User: The target is a DUF4440 domain-containing protein from Lysobacter.

Target sequence: MAALGMTLALSGLTPLAAAAQDPMAAQHRHCEREFERTSEALGDAFARRDLNRFMAGFAEDAVQVNSLGQVLNGKPAITAFYRAVMANEYVFKRTLLAQTISQCSSAVVVDRIEFTIPSAGITLHAIDVANWARVRGQWRLSADTTTPIANP

Starting binder: MLDNMSKEERLKLMKKELNEVIKKIVEYAKKGDYESIEEEIEKFAEKFGSDEDVMDYLNFLIFVYDMVAPQYPPKR

Computed backbone of the complex, before any changes:
């Protein structure tokens, strides 16, 4: 059509406007894929009881509020807590409830988690809120809160 | 643990008894007997209190206790 055939100017402006949006959209998609891989790697590490890989996802000054209301300040304290958890066999399942990624700099993930201890025959349920920050190109978990809930 | 257990043997014993305490936590919670839960955690702490790793396992027992309670709330 002649309007599309005004092509070089208008189609060029339309593709150029889309191209001007493409760098930001491409960075956003890259950022989101990078985050999703990092978040998945953290969950996989927990499921496999791989303490080193799990803790690698945490910022050095990360903070965790555990299910007892205790505040664990810093990676060493959080590592000690998860060392004890991972000394036991469990089945871990999470279901994504909500996720927000903001400007390739921060993210919030809310998961429903199920934590089964087969030797005790129990499944524990919680809502987990994880806050992530991107620092020097790396996504790191900066704050985490786990809220136990009754069996649904 | 005053015995000459190897570190591996000591950890194995502690893990076995940890699992037994977890099961008791669930049993007592179902009965609404939270005082017995606290007693079992205290007994574990007293038995293994000289072990350098004991605090990690006590933290896990407290974690289990806290997460179990909402599943079996006290009846009123």
């Amino acid at each position: 059509m002649a309007a599309l055939g005004m092509t070089l100017a208008l189609s060029g402006l339309t593709p150029l406007a889309a191209a001007a949006q493409d760098p930001m959209a491409a960075q956003h998609r890259h950022c989101e894929r990078e985050f999703e891989r990092t978040s998945e790697a953290l969950g996989d590490a927990f499921a496999r009881r791989d303490l080193n890989r799990f803790m690698a996802g945490f910022a050095e000054d990360a903070v965790q509020v555990n299910s007892l209301g205790q505040v664990l300040n810093g990676k060493p304290a959080i590592t000690a807590f998860y060392r004890a958890v991972m000394a036991n066999e469990y089945v871990f399942k999470r279901t994504l409830l909500a996720q927000t990624i903001s400007q390739c700099s921060s993210a919030v993930v809310v998961d429903r988690i199920e934590f089964t201890i087969p030797s005790a025959g129990i499944t524990l349920h919680a809502i987990d809120v994880a806050n992530w920050a991107r620092v020097r190109g790396q996504w790191r978990l900066s704050a985490d809160t786990t809220t136990p809930i009754a069996n649904p | 643990m005053l015995d000459n257990m190897s570190k591996e043997e000591r950890l194995k014993l502690m893990k076995k008894e940890l699992n037994e305490v977890i099961k008791k936590i669930v049993e007592y919670a179902k009965k609404g007997d939270y005082e017995s839960i606290e007693e079992e955690i205290e007994k574990f702490a007293e038995k293994f209190g000289s072990d350098e790793d004991v605090m990690d396992y006590l933290n896990f027992l407290i974690f289990v206790y806290d997460m179990v309670a909402p599943q079996y709330p006290p009846k009123r």

Reply: Every structure and binding effect described here comes from computation, not experiment.

User: The first design makes the binder substitutions Y57W, F63I, V68Y and P70V. F63 rests against target F81 and F115, P70 meets target P148, V68 grazes target L124, and Y57 has no lasting contact. Is recognition predicted to improve?

Reply: No, predicted recognition worsens, so the starting binder remains the reference. The variant cannot be placed reliably, leaving its contacts unknown. Removing an aromatic ring from beside two target phenylalanines is a plausible cost, though any of the substitutions could contribute.

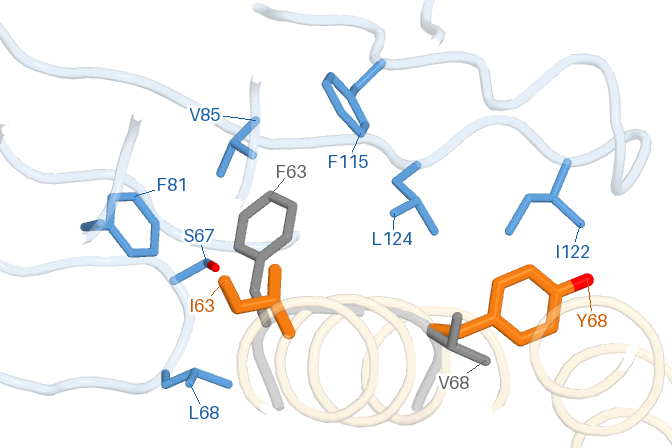
Binder F63I and V68Y near target F81, F115 and L124, with old side chains gray, new ones orange and target residues blue. Throughout, dashed lines are the polar contacts of just the one model drawn; the description keeps to bonds found in a majority of the models.

User: Would you keep or drop I62V with D66F? Binder I62 has no regular partner, while D66 hydrogen-bonds to target S67 and lies against S67 and L68.

Reply: Either way; predicted binding hardly shifts, and the reference stays. V62 and F66 both contact target L68. The S67 bond disappears, while binder K15 gains one to target N88. The gains may offset that loss.

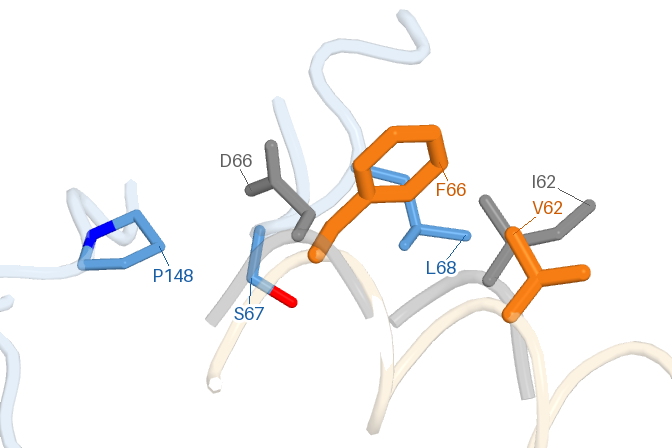
Binder D66F and I62V beside target S67, L68 and P148.

User: Consider K15Y, N59F, F63T and P70I. Binder K15 has no stable contact, N59 brushes target F81, F63 meets target F81 and F115, and P70 meets target P148. What is the predicted consequence?

Reply: Decline. No dependable binding arrangement emerges. Both designs that replace binder F63 and P70 fare worse, suggesting that at least one of these hydrophobic contacts matters.

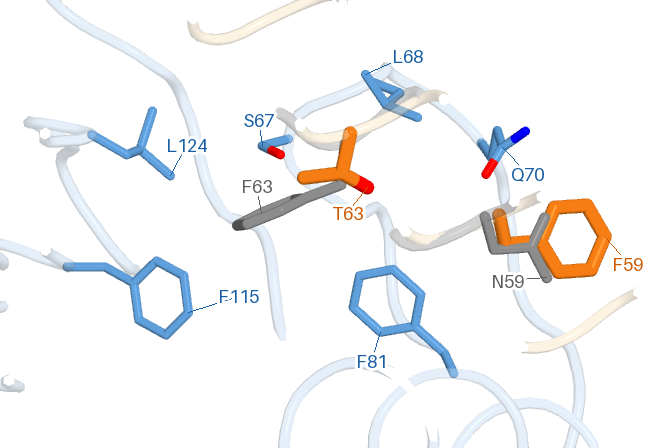
Binder F63T and N59F near target L68, F81 and F115.

User: Next come N4G, N19I, V26A and D66S. Binder N4 lies in a loop without target partners. In helix 1, N19 hydrogen-bonds to target S119 and V26 touches target I122; in helix 3, D66 bonds to target S67. Is binding predicted to be tighter or looser?

Reply: Far tighter in the prediction, making this the new reference. I19 lies against target S119 and A120, A26 still reaches I122, and G4 stays unengaged. S66 contacts target N66 and L68 and makes a backbone hydrogen bond with S67, while binder Y65 gains contact with L68. A small, uncharged residue at 66 may fit this target loop better, and isoleucine adds nonpolar surface beside A120, but neither effect is isolated.

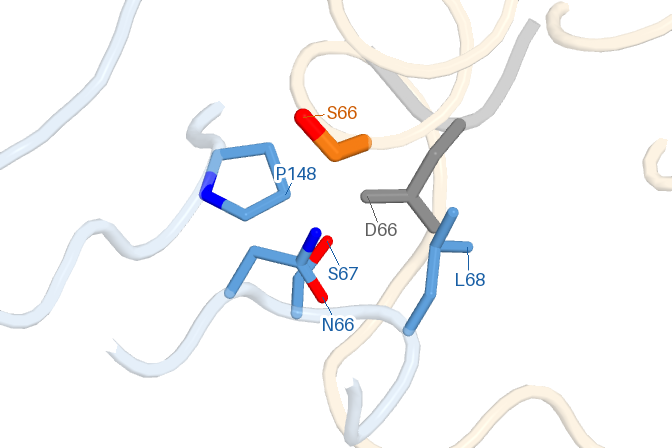
Binder D66S beside target N66, S67 and L68.

User: Are I19Y, D56W, F60S and A69F expected to make a stronger or weaker candidate? Binder I19 touches target S119 and A120, D56 meets target A84, and A69 has a backbone hydrogen bond with target S67. F60 nestles among target V85, N88, F115 and I117.

Reply: Much weaker, the prediction suggests, with no trustworthy placement. Serine cannot fill the largely hydrophobic site around binder F60, a likely cause, although the three enlarged side chains could also crowd the interface.

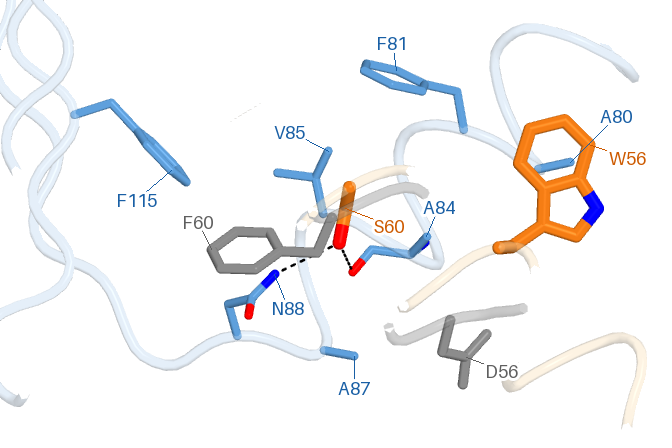
Binder D56W and F60S near target A84, V85, N88 and F115.

User: Any predicted binding benefit from L18A, F48Y, D56E and P73R? Binder L18 skims target N88, D56 touches target A84, and F48 and P73 lack consistent contacts.

Reply: No predicted benefit and no harm, so the reference stands. E56 reaches target A87 instead, R73 grazes target S67 and L68, and A18 and Y48 have no steady partners. Position 56 apparently accepts a longer acid.

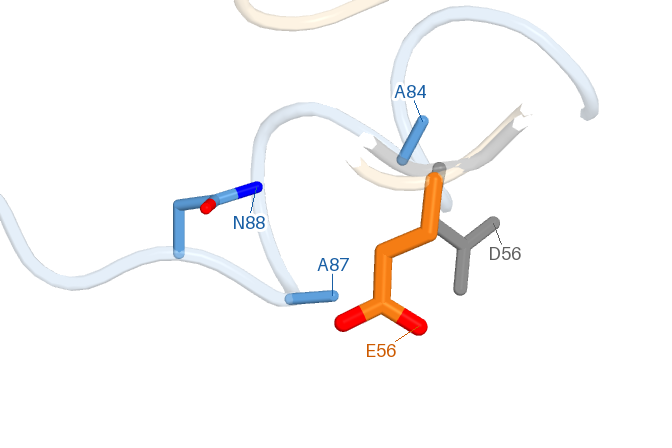
Binder D56E beside target A84, A87 and N88.

User: Do I19A, D56S, F60L and Y72V improve modelled recognition? Binder I19 contacts target S119 and A120, D56 meets target A84, F60 sits among target V85, N88, F115 and I117, and Y72 covers target G69.

Reply: No, predicted recognition worsens sharply. L60 keeps target N88 and F115 but loses V85 and I117. A19 retains only target S119, and V72 disengages. S56 keeps target A84 and adds a backbone hydrogen bond with N88. The smaller side chains probably bury too little surface, so being hydrophobic may not be enough at 60.

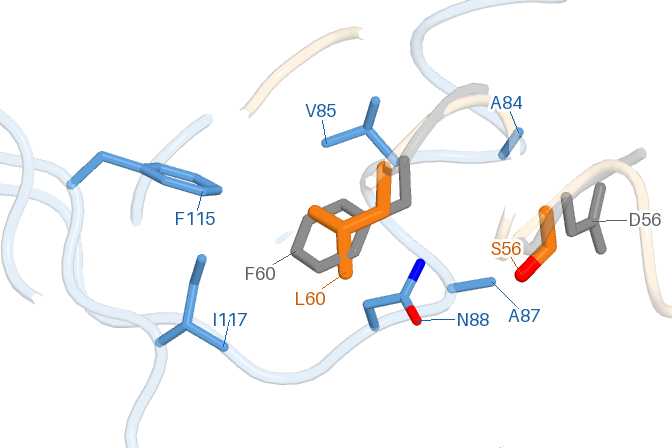
Binder F60L and D56S near target V85, N88, F115 and I117.

User: Keep or drop K23R, Y65Q, S66T and Y72L? Binder K23, Y65 and Y72 touch target A120, L68 and G69 respectively, and S66 lies along target N66, S67 and L68.

Reply: Either way; modelled binding is about level, and the reference is unchanged. R23 adds hydrogen bonds to the target backbone at S119 and A120, Q65 and T66 preserve their contacts, and L72 loses target G69. That contact seems dispensable, unless the new bonds compensate.

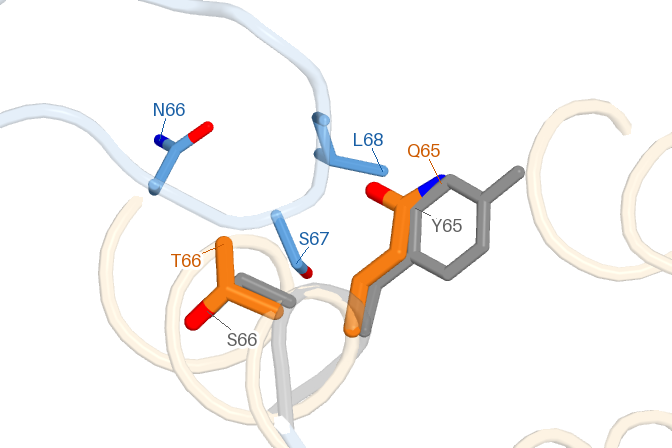
Binder S66T and Y65Q beside target N66, S67 and L68.

User: Give a verdict on the predicted effect of L18Q, S66F, Q71R and Y72R. Binder L18 and Q71 lightly touch target N88 and S67 respectively, S66 sits at the target's N66 to L68 stretch, and Y72 meets target G69.

Reply: Decline. F66 keeps serine's contacts and adds target F81, Q18 grazes target N88, and both arginines only brush target S67. Binder K15 gains a hydrogen bond to target N88, while D56 loses target A84. Phenylalanine at 66 is tolerated in the earlier D66F design, so bulk alone is a doubtful explanation, and the contacts leave the cause unclear.

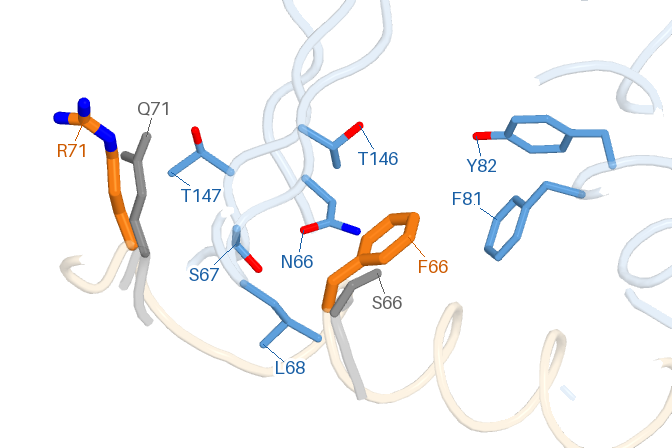
Binder S66F and Q71R near target N66, S67, L68 and F81.

User: Is a design with A26F, D56N, V64A and V68F predicted to bind more tightly or more loosely? Binder A26 touches target I122, and D56 target A84. V64 skims target I117 and L124, and V68 target L124 and P148.

Reply: Neither; it is predicted to bind about as well, and is not carried forward. F26 spans target I122 and L124, F68 meets L124, and A64 remains marginal. N56 contacts target A87 and makes a backbone hydrogen bond with N88. Binder F63 and M67 gain target Y82 and F115 respectively, but M67 loses target A126 and binder I22 loses target A120 and I122. Packing seems merely redistributed.

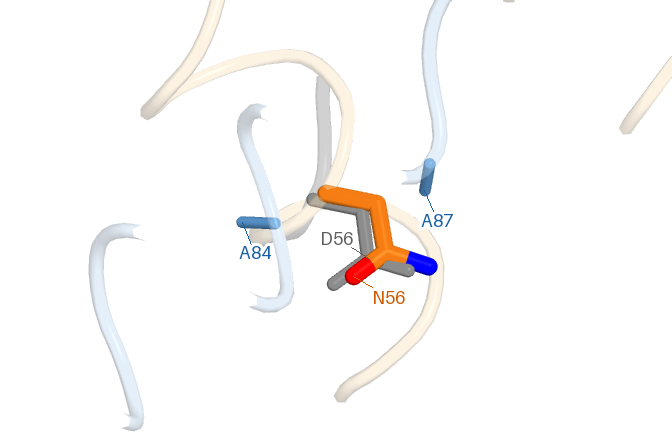
Binder D56N beside target A84 and A87.

User: Is Y57Q with N59I expected to be a stronger or weaker candidate? In binder helix 3, Y57 just reaches target N88, and N59 lies against target F81 and A84.

Reply: Stronger, by prediction, and it becomes the reference. Both positions keep the same partners. Isoleucine probably suits the nonpolar F81 and A84 better than asparagine, whose amide is costly to remove from water, though Y57Q may contribute.

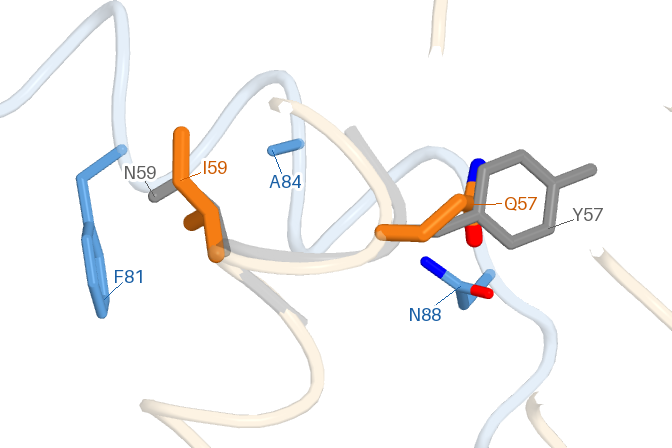
Binder N59I and Y57Q near target F81, A84 and N88.

User: Any benefit from I22F, F60H, I62H and Q71H? Binder I22 contacts target I117, A120 and I122, and F60 contacts target V85, N88, F115 and I117. I62 grazes target L68 and Q70, and Q71 skims target P148 to A150.

Reply: None. The set is a severe predicted liability, and its position on the target is uncertain. Histidine is aromatic but smaller and more polar than phenylalanine. Serine, leucine and histidine at 60 all accompany large declines, pointing to F60 as an anchor, although it never changes alone.

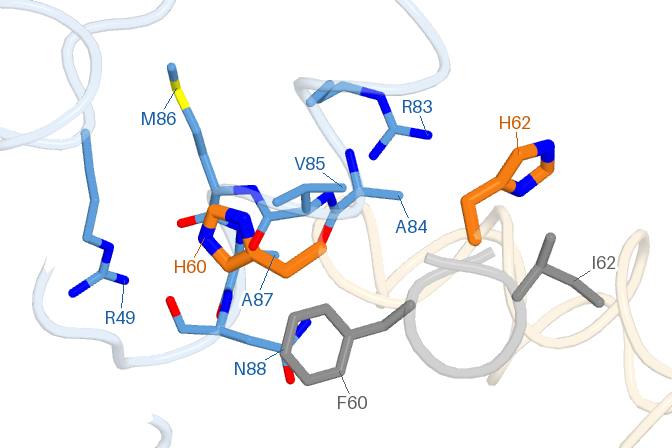
Binder F60H and I62H, overlaid on the earlier design's pose, with target A84, V85 and N88.

User: Do L18A, L58V, I62D and P73R improve modelled recognition? Binder L18 brushes target N88, I62 brushes target L68 and Q70, and L58 and P73 have no persistent partners.

Reply: Yes, predicted recognition improves, and this becomes the reference. R73 hydrogen-bonds to the backbone of target S67 and leans on L68. D62 only grazes L68, and A18 and V58 are unengaged. Binder E52 gains a salt bridge to target R83, while K15 and Q57 hydrogen-bond to the target's A87 backbone and N88 respectively. These polar links may outweigh the contacts that binder I19, A26 and F63 lose with target A120, I122 and V85. L18A and P73R also occur in an earlier neutral design, so the gain seems to depend on context or on the other substitutions.

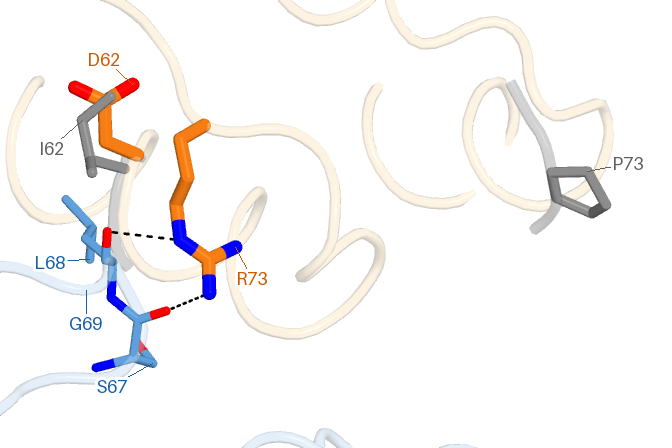
Binder P73R and I62D near target S67, L68 and G69, with the old binder overlaid on the new pose.

User: Keep or drop D62F with M67R? Binder D62 skims target L68, while M67 lies across target S67, L124, H125, A126 and P148.

Reply: Drop it; predicted binding suffers. R67 contacts only target L124 and T146, and F62 stays peripheral. Binder S66 trades its packing and hydrogen bond with target S67 for a backbone bond, while I19 and F63 regain target A120 and V85. A charged arginine probably fits methionine's largely nonpolar site poorly, though D62F may share the blame.

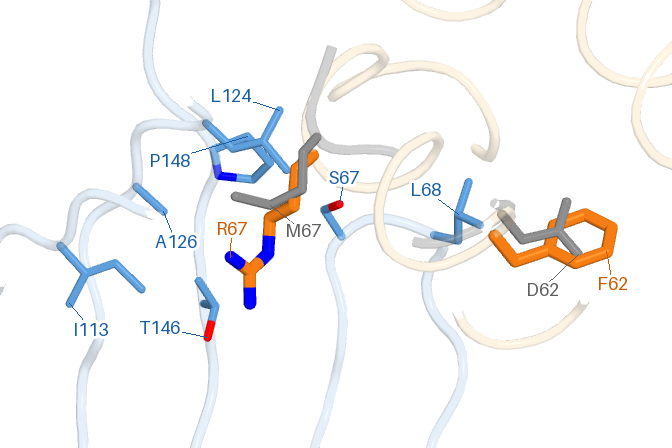
Binder M67R and D62F near target L68, L124, A126, T146 and P148.

User: What is predicted for G49K, S50H, I59E and D62L? Binder loop residues G49 and S50 lack steady contacts, I59 rests on target F81 and A84, and D62 grazes target L68.

Reply: Decline. E59 keeps target A84 but loses F81, L62 remains marginal, and K49 and H50 find no partners. Binder I19 and F63 regain target A120 and V85, but the E52 salt bridge breaks and binder K15 approaches the similarly charged target R49. An acid facing a hydrophobic patch and poorer charge pairing are plausible causes.

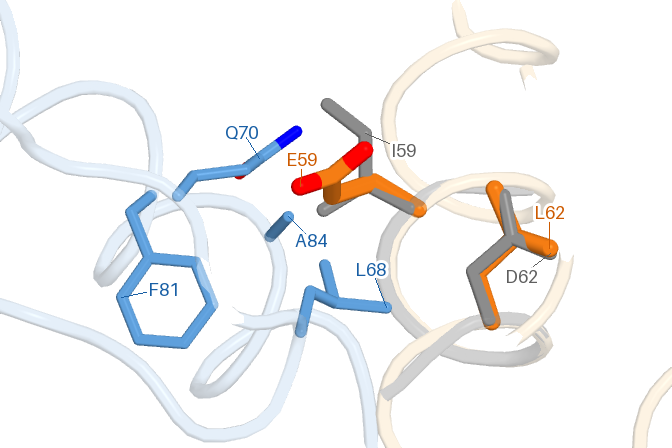
Binder I59E and D62L near target L68, F81 and A84.

User: Are E39K and Q71G predicted to make binding tighter or looser? Neither binder residue consistently touches the target.

Reply: Neither; expected binding is about the same, and the reference holds. K39 and G71 also lack target partners, which probably explains why even a charge reversal matters little.

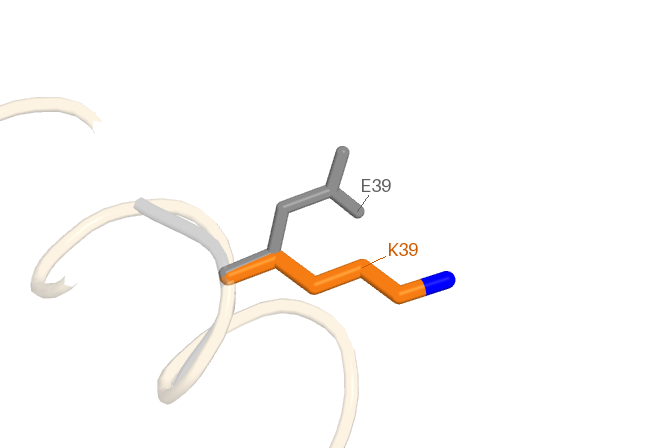
Binder E39K, with no target residue close enough to draw.

User: Which design is best overall?

Reply: The one carrying N4G, L18A, N19I, V26A, Y57Q, L58V, N59I, I62D, D66S and P73R. It is predicted to bind far better than the start, with a confidently modelled interface.

Final binder: MLDGMSKEERLKLMKKEAIEVIKKIAEYAKKGDYESIEEEIEKFAEKFGSDEDVMDQVIFLDFVYSMVAPQYRPKR

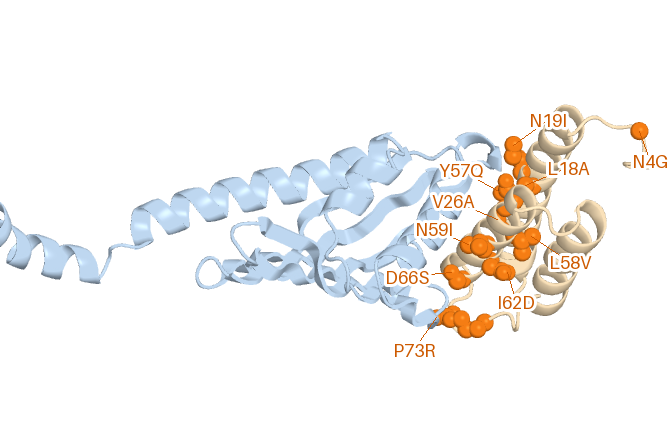
The final complex, with the target pale blue, the binder pale orange and side chains that differ from the start as orange spheres.

User: What does this target want from a binder?

Reply: The predictions favor a hydrophobic face on binder helix 3: isoleucine at 59 against target F81 and A84, phenylalanine at 60 against V85, F115 and I117, phenylalanine at 63 against F81 and F115, and methionine at 67 across L124, A126 and P148. Binder I19, I22 and P70 extend that face to target S119, I122 and P148.

Around it they favor polar partners: serine or threonine at binder 66 and arginine at 73 by the target's S67 loop, acids at 52 and 56 for target R83, and hydrogen-bonding side chains at 15 and 57 for target A87 and N88.

They disfavor shrinking F60, replacing F63 and P70 together, and placing charge at 59 or 67, although both charged variants also swap D62 for a hydrophobic residue. Because substitutions always come in groups, each preference remains an inference.